The starting design is a nanobody (VHH) modelled against a phage tail assembly protein from Psychromonas. Nothing here has been measured at the bench: the structures and the effects of mutations are all computed predictions.

Target sequence: MVNKITKKVELIKPIDVEEGEPIKSVELREPRAGEMRGLSFTNIMQLDVDTMTVLIPRISDLTERQMLNLSPVNMTPLFTGVVGFFVHIDSPSE

Starting design: QVQLQESGGGLVQAGGSLRLSCAASRSLARKTTMNWYRQPPGMQRELVATIRSLGTTYYADSVKGRFTISRDRARNTVYLQMNSLKPEDTGVYYCNAVSYEYDSDPANNYWGQGTQVTVSS

This is the structural model for those sequences.
């Protein structure tokens, strides 16, 4: 098992799945430059929906199809969770 | 194309422990969620535990604190450690994998054949 920097994002509305428990939270990995290939850093920081729809499947267990059907209420927690990896602050948790 | 094989079931006294294993015949996609279900006698199959590809877990209320799901990707195996077993835990336990080979494709859904767990009082 490879240990990686991650954060857990709680969803406002669970994502339905075919089998198992609906997705109530999403683990996001810290994006590396490779996962950002073809994406604009400015668009990430501006919470661009198209950019996040490509990036989040690269750094989580969500699929592109799930992102294309993402409830708008879940966009804020997910997108700000991603942006948080790029902001240098003294975080009380890691 | 993937086969799941459960093992580790059997007869155990109430209060005992069992460890179920579910081995996949080959490596599963990175985005694969593993579930354990059980079917009590004469009842519908119910979800027991989930482990998602990055490690988030879920447990049914009836087993929370007693059962632990874990995954060994190197061995293509998922486990269910069952402690403090009760007669109501009796049933056939099924391993299930929901695997996304491509992000835009529908999931592949694999089921094992099941392993019997019987907990006597």

Residues are numbered sequentially along each chain, not by an antibody scheme. The nanobody lies across an acidic face of the target. Its framework residues Y37, L47 and W111, with Y58 of CDR2 and N96 and V98 of CDR3, cradle the target loop that runs from E19 to E21. A second target loop, S60 to T63, is met by the binder's K31 in CDR1, R52 and L54 in CDR2, and Y100 and D103 in CDR3. Each variant is made from and compared with the working design, meaning the best so far, which at first is the starting design.

Adding R52W, Y100H and A107K to the binder should make binding far weaker. In the working design, R52 lies against the target's I23, hydrogen-bonds to the backbone of S25 and forms a salt bridge with D61. In CDR3, Y100 rests on target T63, while A107 only grazes target E18. The variant cannot be placed reliably on the target, so its contacts are unknown, and the loss cannot be assigned to any one mutation.

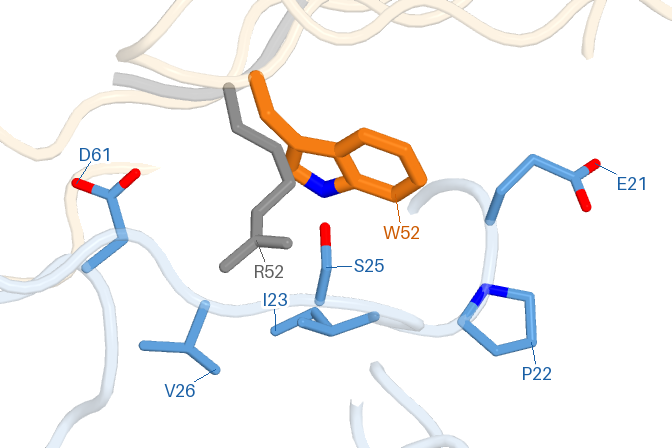
R52W beside target I23, S25 and D61, with the old side chain in gray, the new one in orange and target residues in blue. Each close-up shows one of several predicted models, with close polar atoms joined by dashes; a bond that most other predictions lack is treated as absent in the text.

R52Y, applied alone, yields a much looser binder in the prediction, with no dependable binding position. Tyrosine can pack and hydrogen-bond, but it has no positive charge to pair with the target's D61. A change at this one position is enough to unsettle the modelled complex.

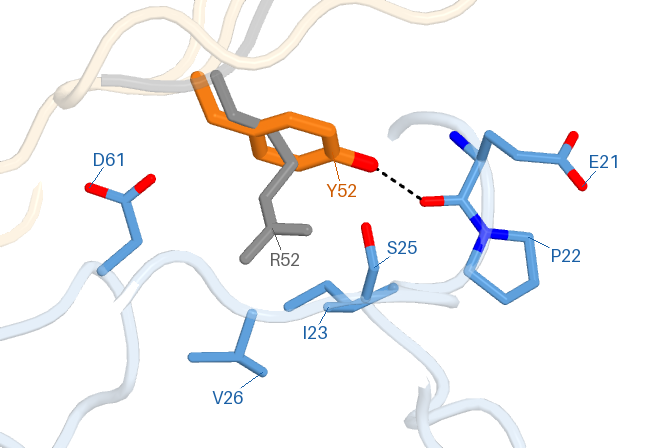
R52Y with target I23, S25, V26 and D61.

R52A on this target is a probable large impairment. Alanine removes nearly the whole side chain, and again no trustworthy complex emerges. This is an informative comparison, because alanine is too small to crowd its neighbours. The likely problem is therefore the loss of what arginine supplies.

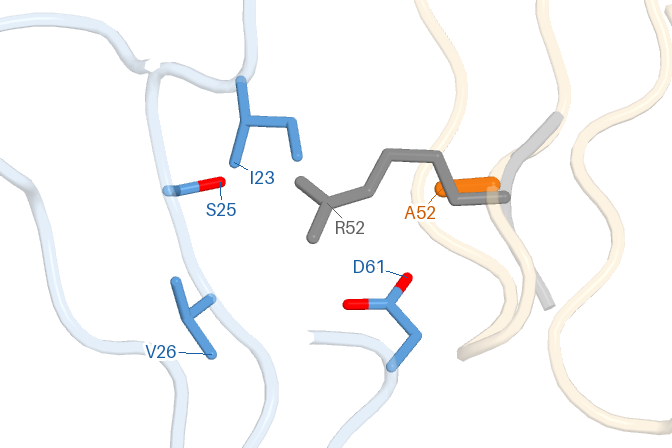
R52A with target I23, S25, V26 and D61.

For the R52F variant, the computed verdict is strongly detrimental, and its placement is uncertain. Phenylalanine could offer a nonpolar surface to target I23, but its ring cannot replace the hydrogen bond to S25 or the salt bridge to D61. The site appears to need arginine's combination of reach, charge and hydrogen-bond donors, and R52 stays.

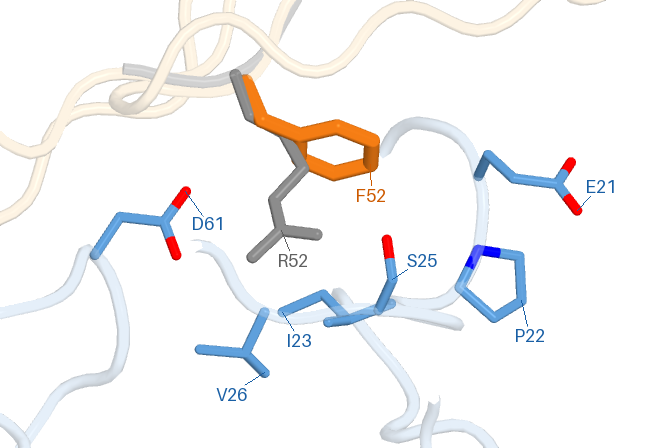
R52F among target E21, P22, I23, S25 and D61.

The D103W variant is predicted to lose a great deal of affinity. In CDR3, D103 sits against target T63, whereas the tryptophan lies against E64 in the adjoining helix. A bulky ring may suit this polar spot less well than an acid, although the exchange of contacts does not explain so large a loss.

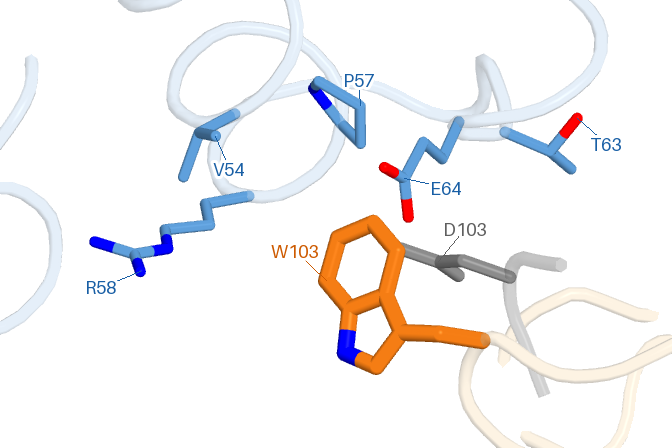
D103W near target P57, R58, T63 and E64.

Introducing N35T, R52L and L54K together should weaken binding greatly. Beforehand, N35 in CDR1 just brushes target E19 and G20, and L54 nestles against target E27 and S60. Afterwards there is no reliable arrangement to inspect. Losing R52 would be enough to account for the result, so it says little about the other two mutations, except that they do not compensate.

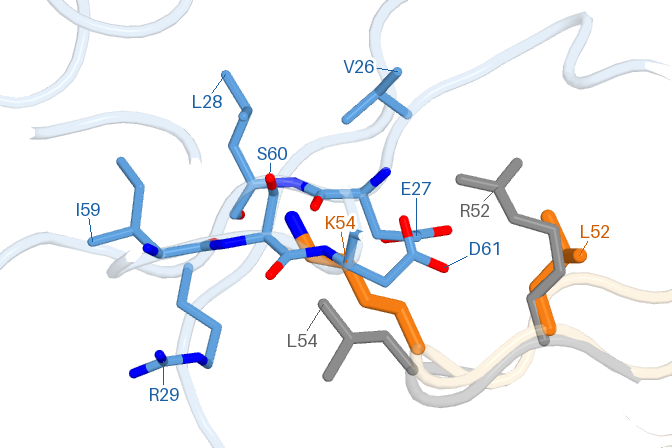
R52L and L54K with target E27, R29, S60 and D61.

A29S, D103E and A107R, applied together, are expected to yield a far looser binder. Position 29 in CDR1 makes no lasting contact as either residue, and R107 gives up alanine's faint touch on target E18. E103 leans on target E64 and hydrogen-bonds to the backbone of E64 and R65, but also brings its negative charge near that of E64. Elsewhere, binder N96 comes away from target E19. These mixed changes do not single out a cause, and the starting design remains the working design.

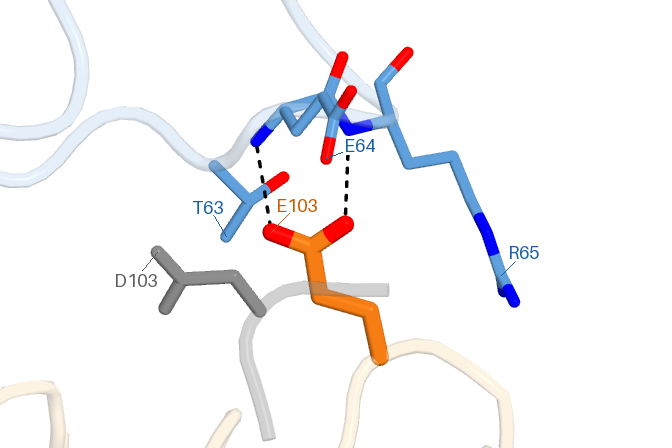
D103E beside target T63, E64 and R65.

D105E on this target is a probable improvement. D105, in CDR3, has no stable contact, while the glutamate, longer by one carbon, just reaches target R65. Attraction between their opposite charges may help, though the touch is light. In this variant, binder D103 also lies against target T63 and E64 and makes backbone-to-backbone hydrogen bonds with E64 and R65, and binder S104 has a backbone hydrogen bond to R65. The benefit may thus come from how the whole loop settles. D105E is carried forward into the working design.

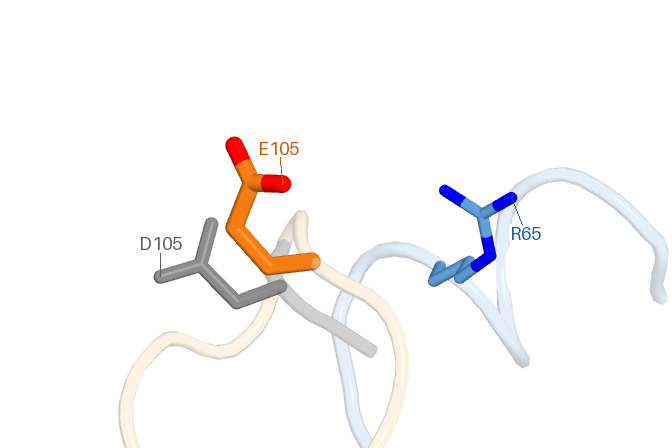
D105E next to target R65.

The prediction for the K31Y variant comes out strongly detrimental. K31 in CDR1 lies along target D61 and hydrogen-bonds to the backbone of P57 and L62. Lysine's flexible chain and charged tip are well suited to reaching backbone carbonyls in an acidic setting. A rigid, neutral tyrosine probably cannot do the same, and the variant finds no convincing seat on the target.

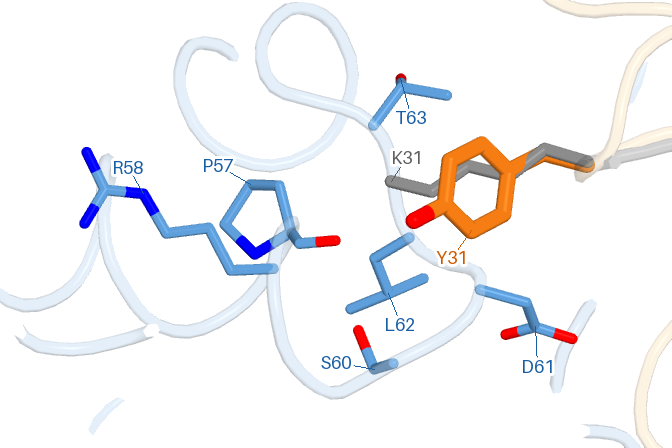
K31Y with target P57, D61 and L62.

The T50Y variant is expected to lose much of its affinity. T50 in CDR2 only skims target G20 and E21, yet with tyrosine there the complex can no longer be modelled with confidence. A plausible reading is that the ring needs space already occupied by the target loop. A residue that makes little contact does not necessarily have room to grow.

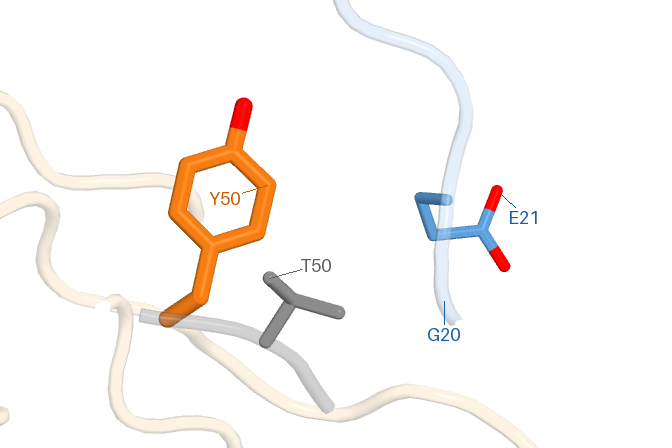
T50Y beside target G20 and E21.

Adding T50Q, S53M and Y100L should make binding much weaker. T50 and S53, the latter in marginal contact with target D61, are small CDR2 residues that both become larger, while position 100 loses the ring that rests on target T63. The variant's position on the target is unresolved. Crowding and lost packing are both possible, and the three effects cannot be separated.

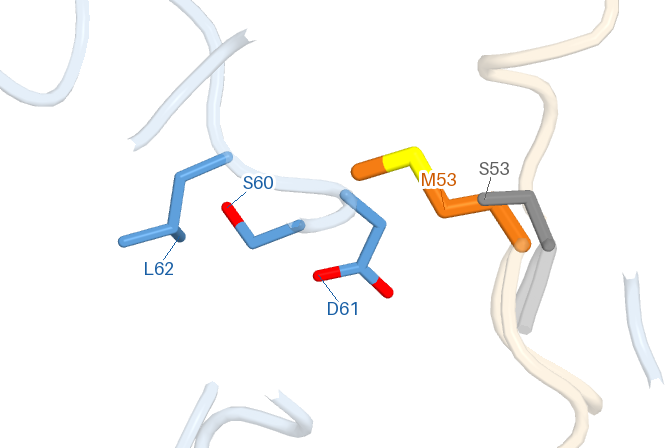
S53M near target S60, D61 and L62.

Y58K, applied to the working design, yields a far looser predicted binder. Y58 in CDR2 lies against target E21, so a lysine might seem a natural partner for that acid, but no reliable complex results. The broad face of the ring may matter more here than an opposite charge.

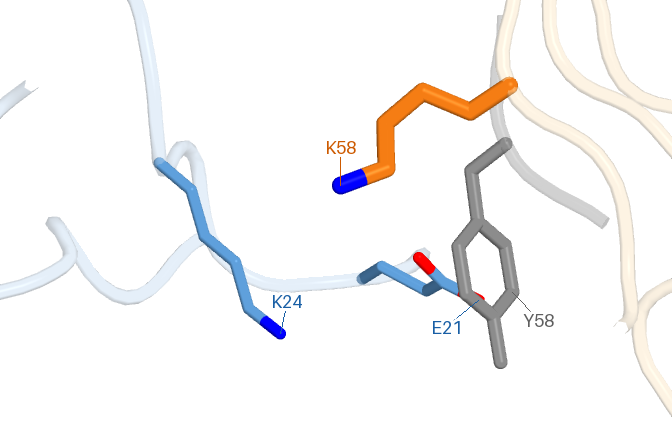
Y58K with target E21 and K24.

Y58N on this target is a probable severe impairment. The asparagine still touches target E21, and binder D103 gains a hydrogen bond to the backbone of target E64, but binder N96 loses its contact with target E19. Both replacements at position 58 suggest that tyrosine supports this target loop in a way that a nonaromatic polar side chain does not.

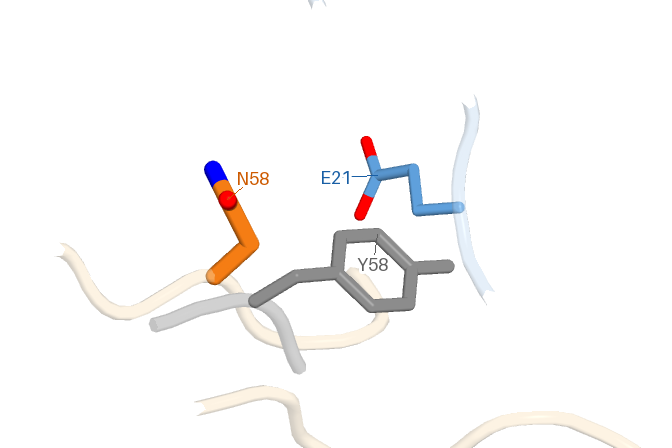
Y58N beside target E21.

For the D103G variant, the modelled verdict is detrimental. Glycine keeps neither the packing against target T63 and E64 nor the backbone hydrogen bonds with E64 and R65. Binder R52 gains packing against target D61, and binder Y58 a hydrogen bond to target E21, without making up the difference. Backbone bonds can depend on a side chain: glycine's flexibility probably lets this part of CDR3 drift away.

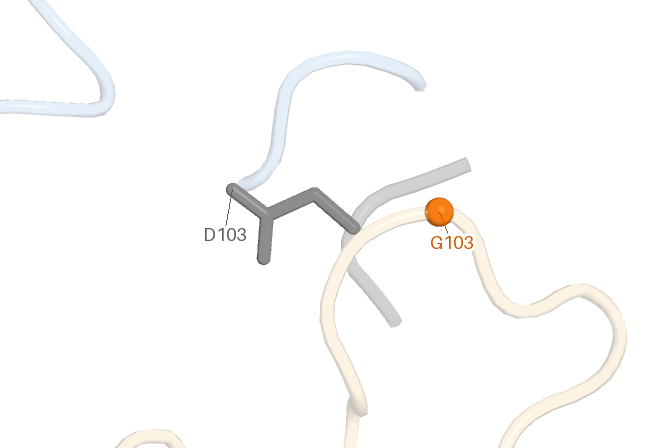
D103G in the binder, with no target residue near enough to be drawn.

The variant carrying D103E, S104Y and A107P gains predicted affinity. E103 keeps the packing against target T63 and E64 and the backbone pairing with R65, and it hydrogen-bonds to the backbone of E64, despite the nearby like charge. Where S104 had a backbone hydrogen bond to target R65, Y104 hydrogen-bonds to E64 and lies across E64 and L68 on the target helix. Position 107 has no lasting contact before or after, though proline may stiffen the loop. Elsewhere, binder K31 gains packing against target L62, while binder L54 and N96 lose theirs against D61 and E19, respectively.

The tyrosine's wider coverage of the helix is an appealing explanation, but no variant isolates it. D103E has now appeared in both a loss and a gain, so it cannot be judged apart from its companions. All three mutations join D105E in the working design.

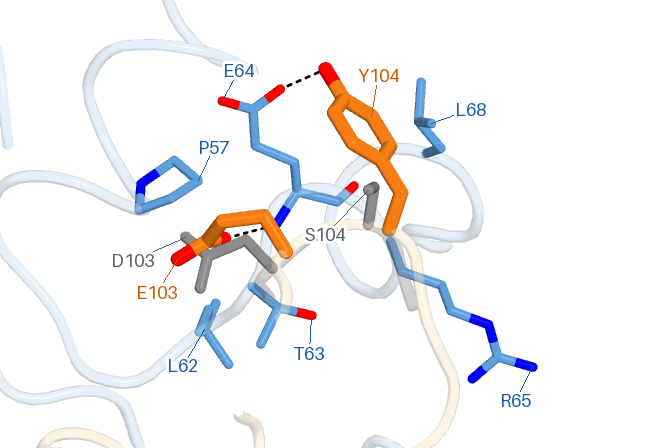
D103E and S104Y with target T63, E64, R65 and L68.

Adding T50S should leave binding about the same. Serine keeps the hydroxyl and drops a methyl group, and the slight contact with target G20 and E21 fades at no clear cost. Set beside T50Y, this suggests that small size matters more here than the contact itself. The working design keeps T50.

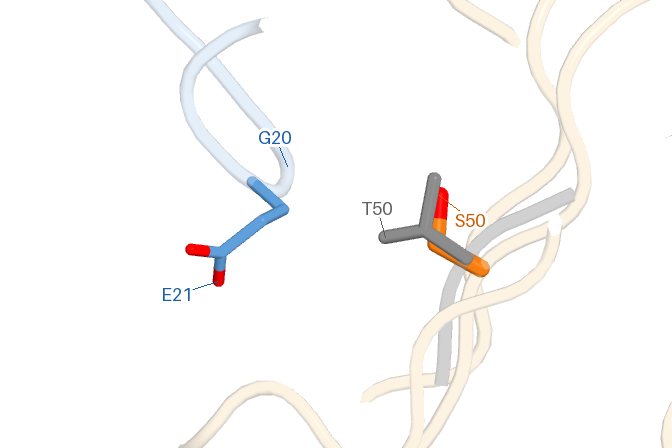
T50S beside target G20 and E21.

N35L, L54V and E105T, applied together, are predicted to yield a much looser binder. L35 now presses against target E19, V54 keeps target E27 but trades S60 for D61, and T105 still brushes target R65, though without a negative charge. Binder P107 gains contact with target E18, and binder N109 a hydrogen bond to E19. The like-charge approach between binder E103 and target E64 disappears, but so does the packing of binder K31 against L62 and of binder L47 against E21. The contacts do not clearly explain the loss, a reminder that new contacts need not mean a better design. None of these mutations is kept.

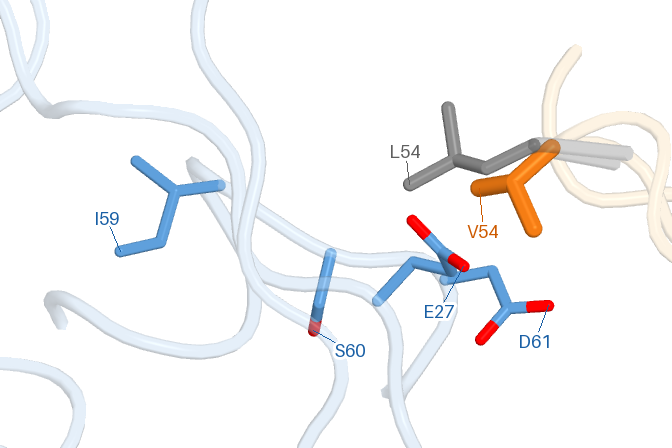
L54V with target E27, I59, S60 and D61.

The best design overall carries D103E, S104Y, D105E and A107P, all in CDR3. It is predicted to bind better than the starting design, and its interface is modelled with confidence.

Final design: QVQLQESGGGLVQAGGSLRLSCAASRSLARKTTMNWYRQPPGMQRELVATIRSLGTTYYADSVKGRFTISRDRARNTVYLQMNSLKPEDTGVYYCNAVSYEYEYEPPNNYWGQGTQVTVSS

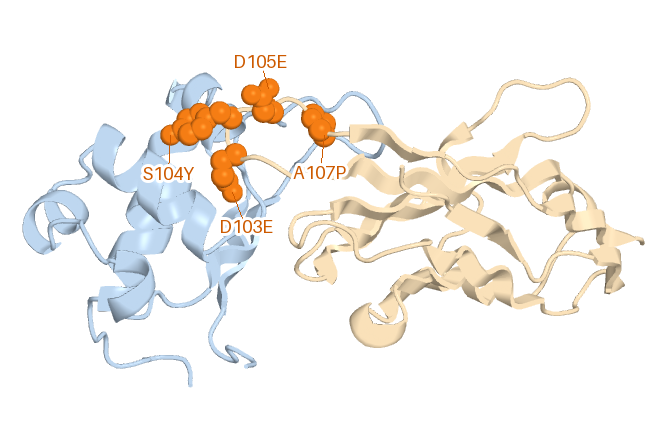
The whole final complex, with the target in pale blue, the binder in pale orange and the side chains that differ from the start as orange spheres.

Against this target, the predictions favor a binder with long, positively charged side chains at K31 and R52, both hydrogen-bonding to the target backbone and meeting D61. They favor tyrosine at 58 against target E21 and a small residue, threonine or serine, at 50. The best design also retains Y37, L47 and W111 around the target's E19 to E21 loop, L54 against E27 and S60, and Y100 against T63, although none of these is tested alone.

The predicted gains lie where CDR3 meets the target helix from E64 to L68: glutamate at 105 near target R65, and the combination of glutamate at 103, tyrosine at 104 and proline at 107, with binder P106 resting on R65. The predictions argue against aromatic or nonpolar replacements for R52, tyrosine at 31, bulk at 50, loss of the ring at 58, and either tryptophan or glycine at 103.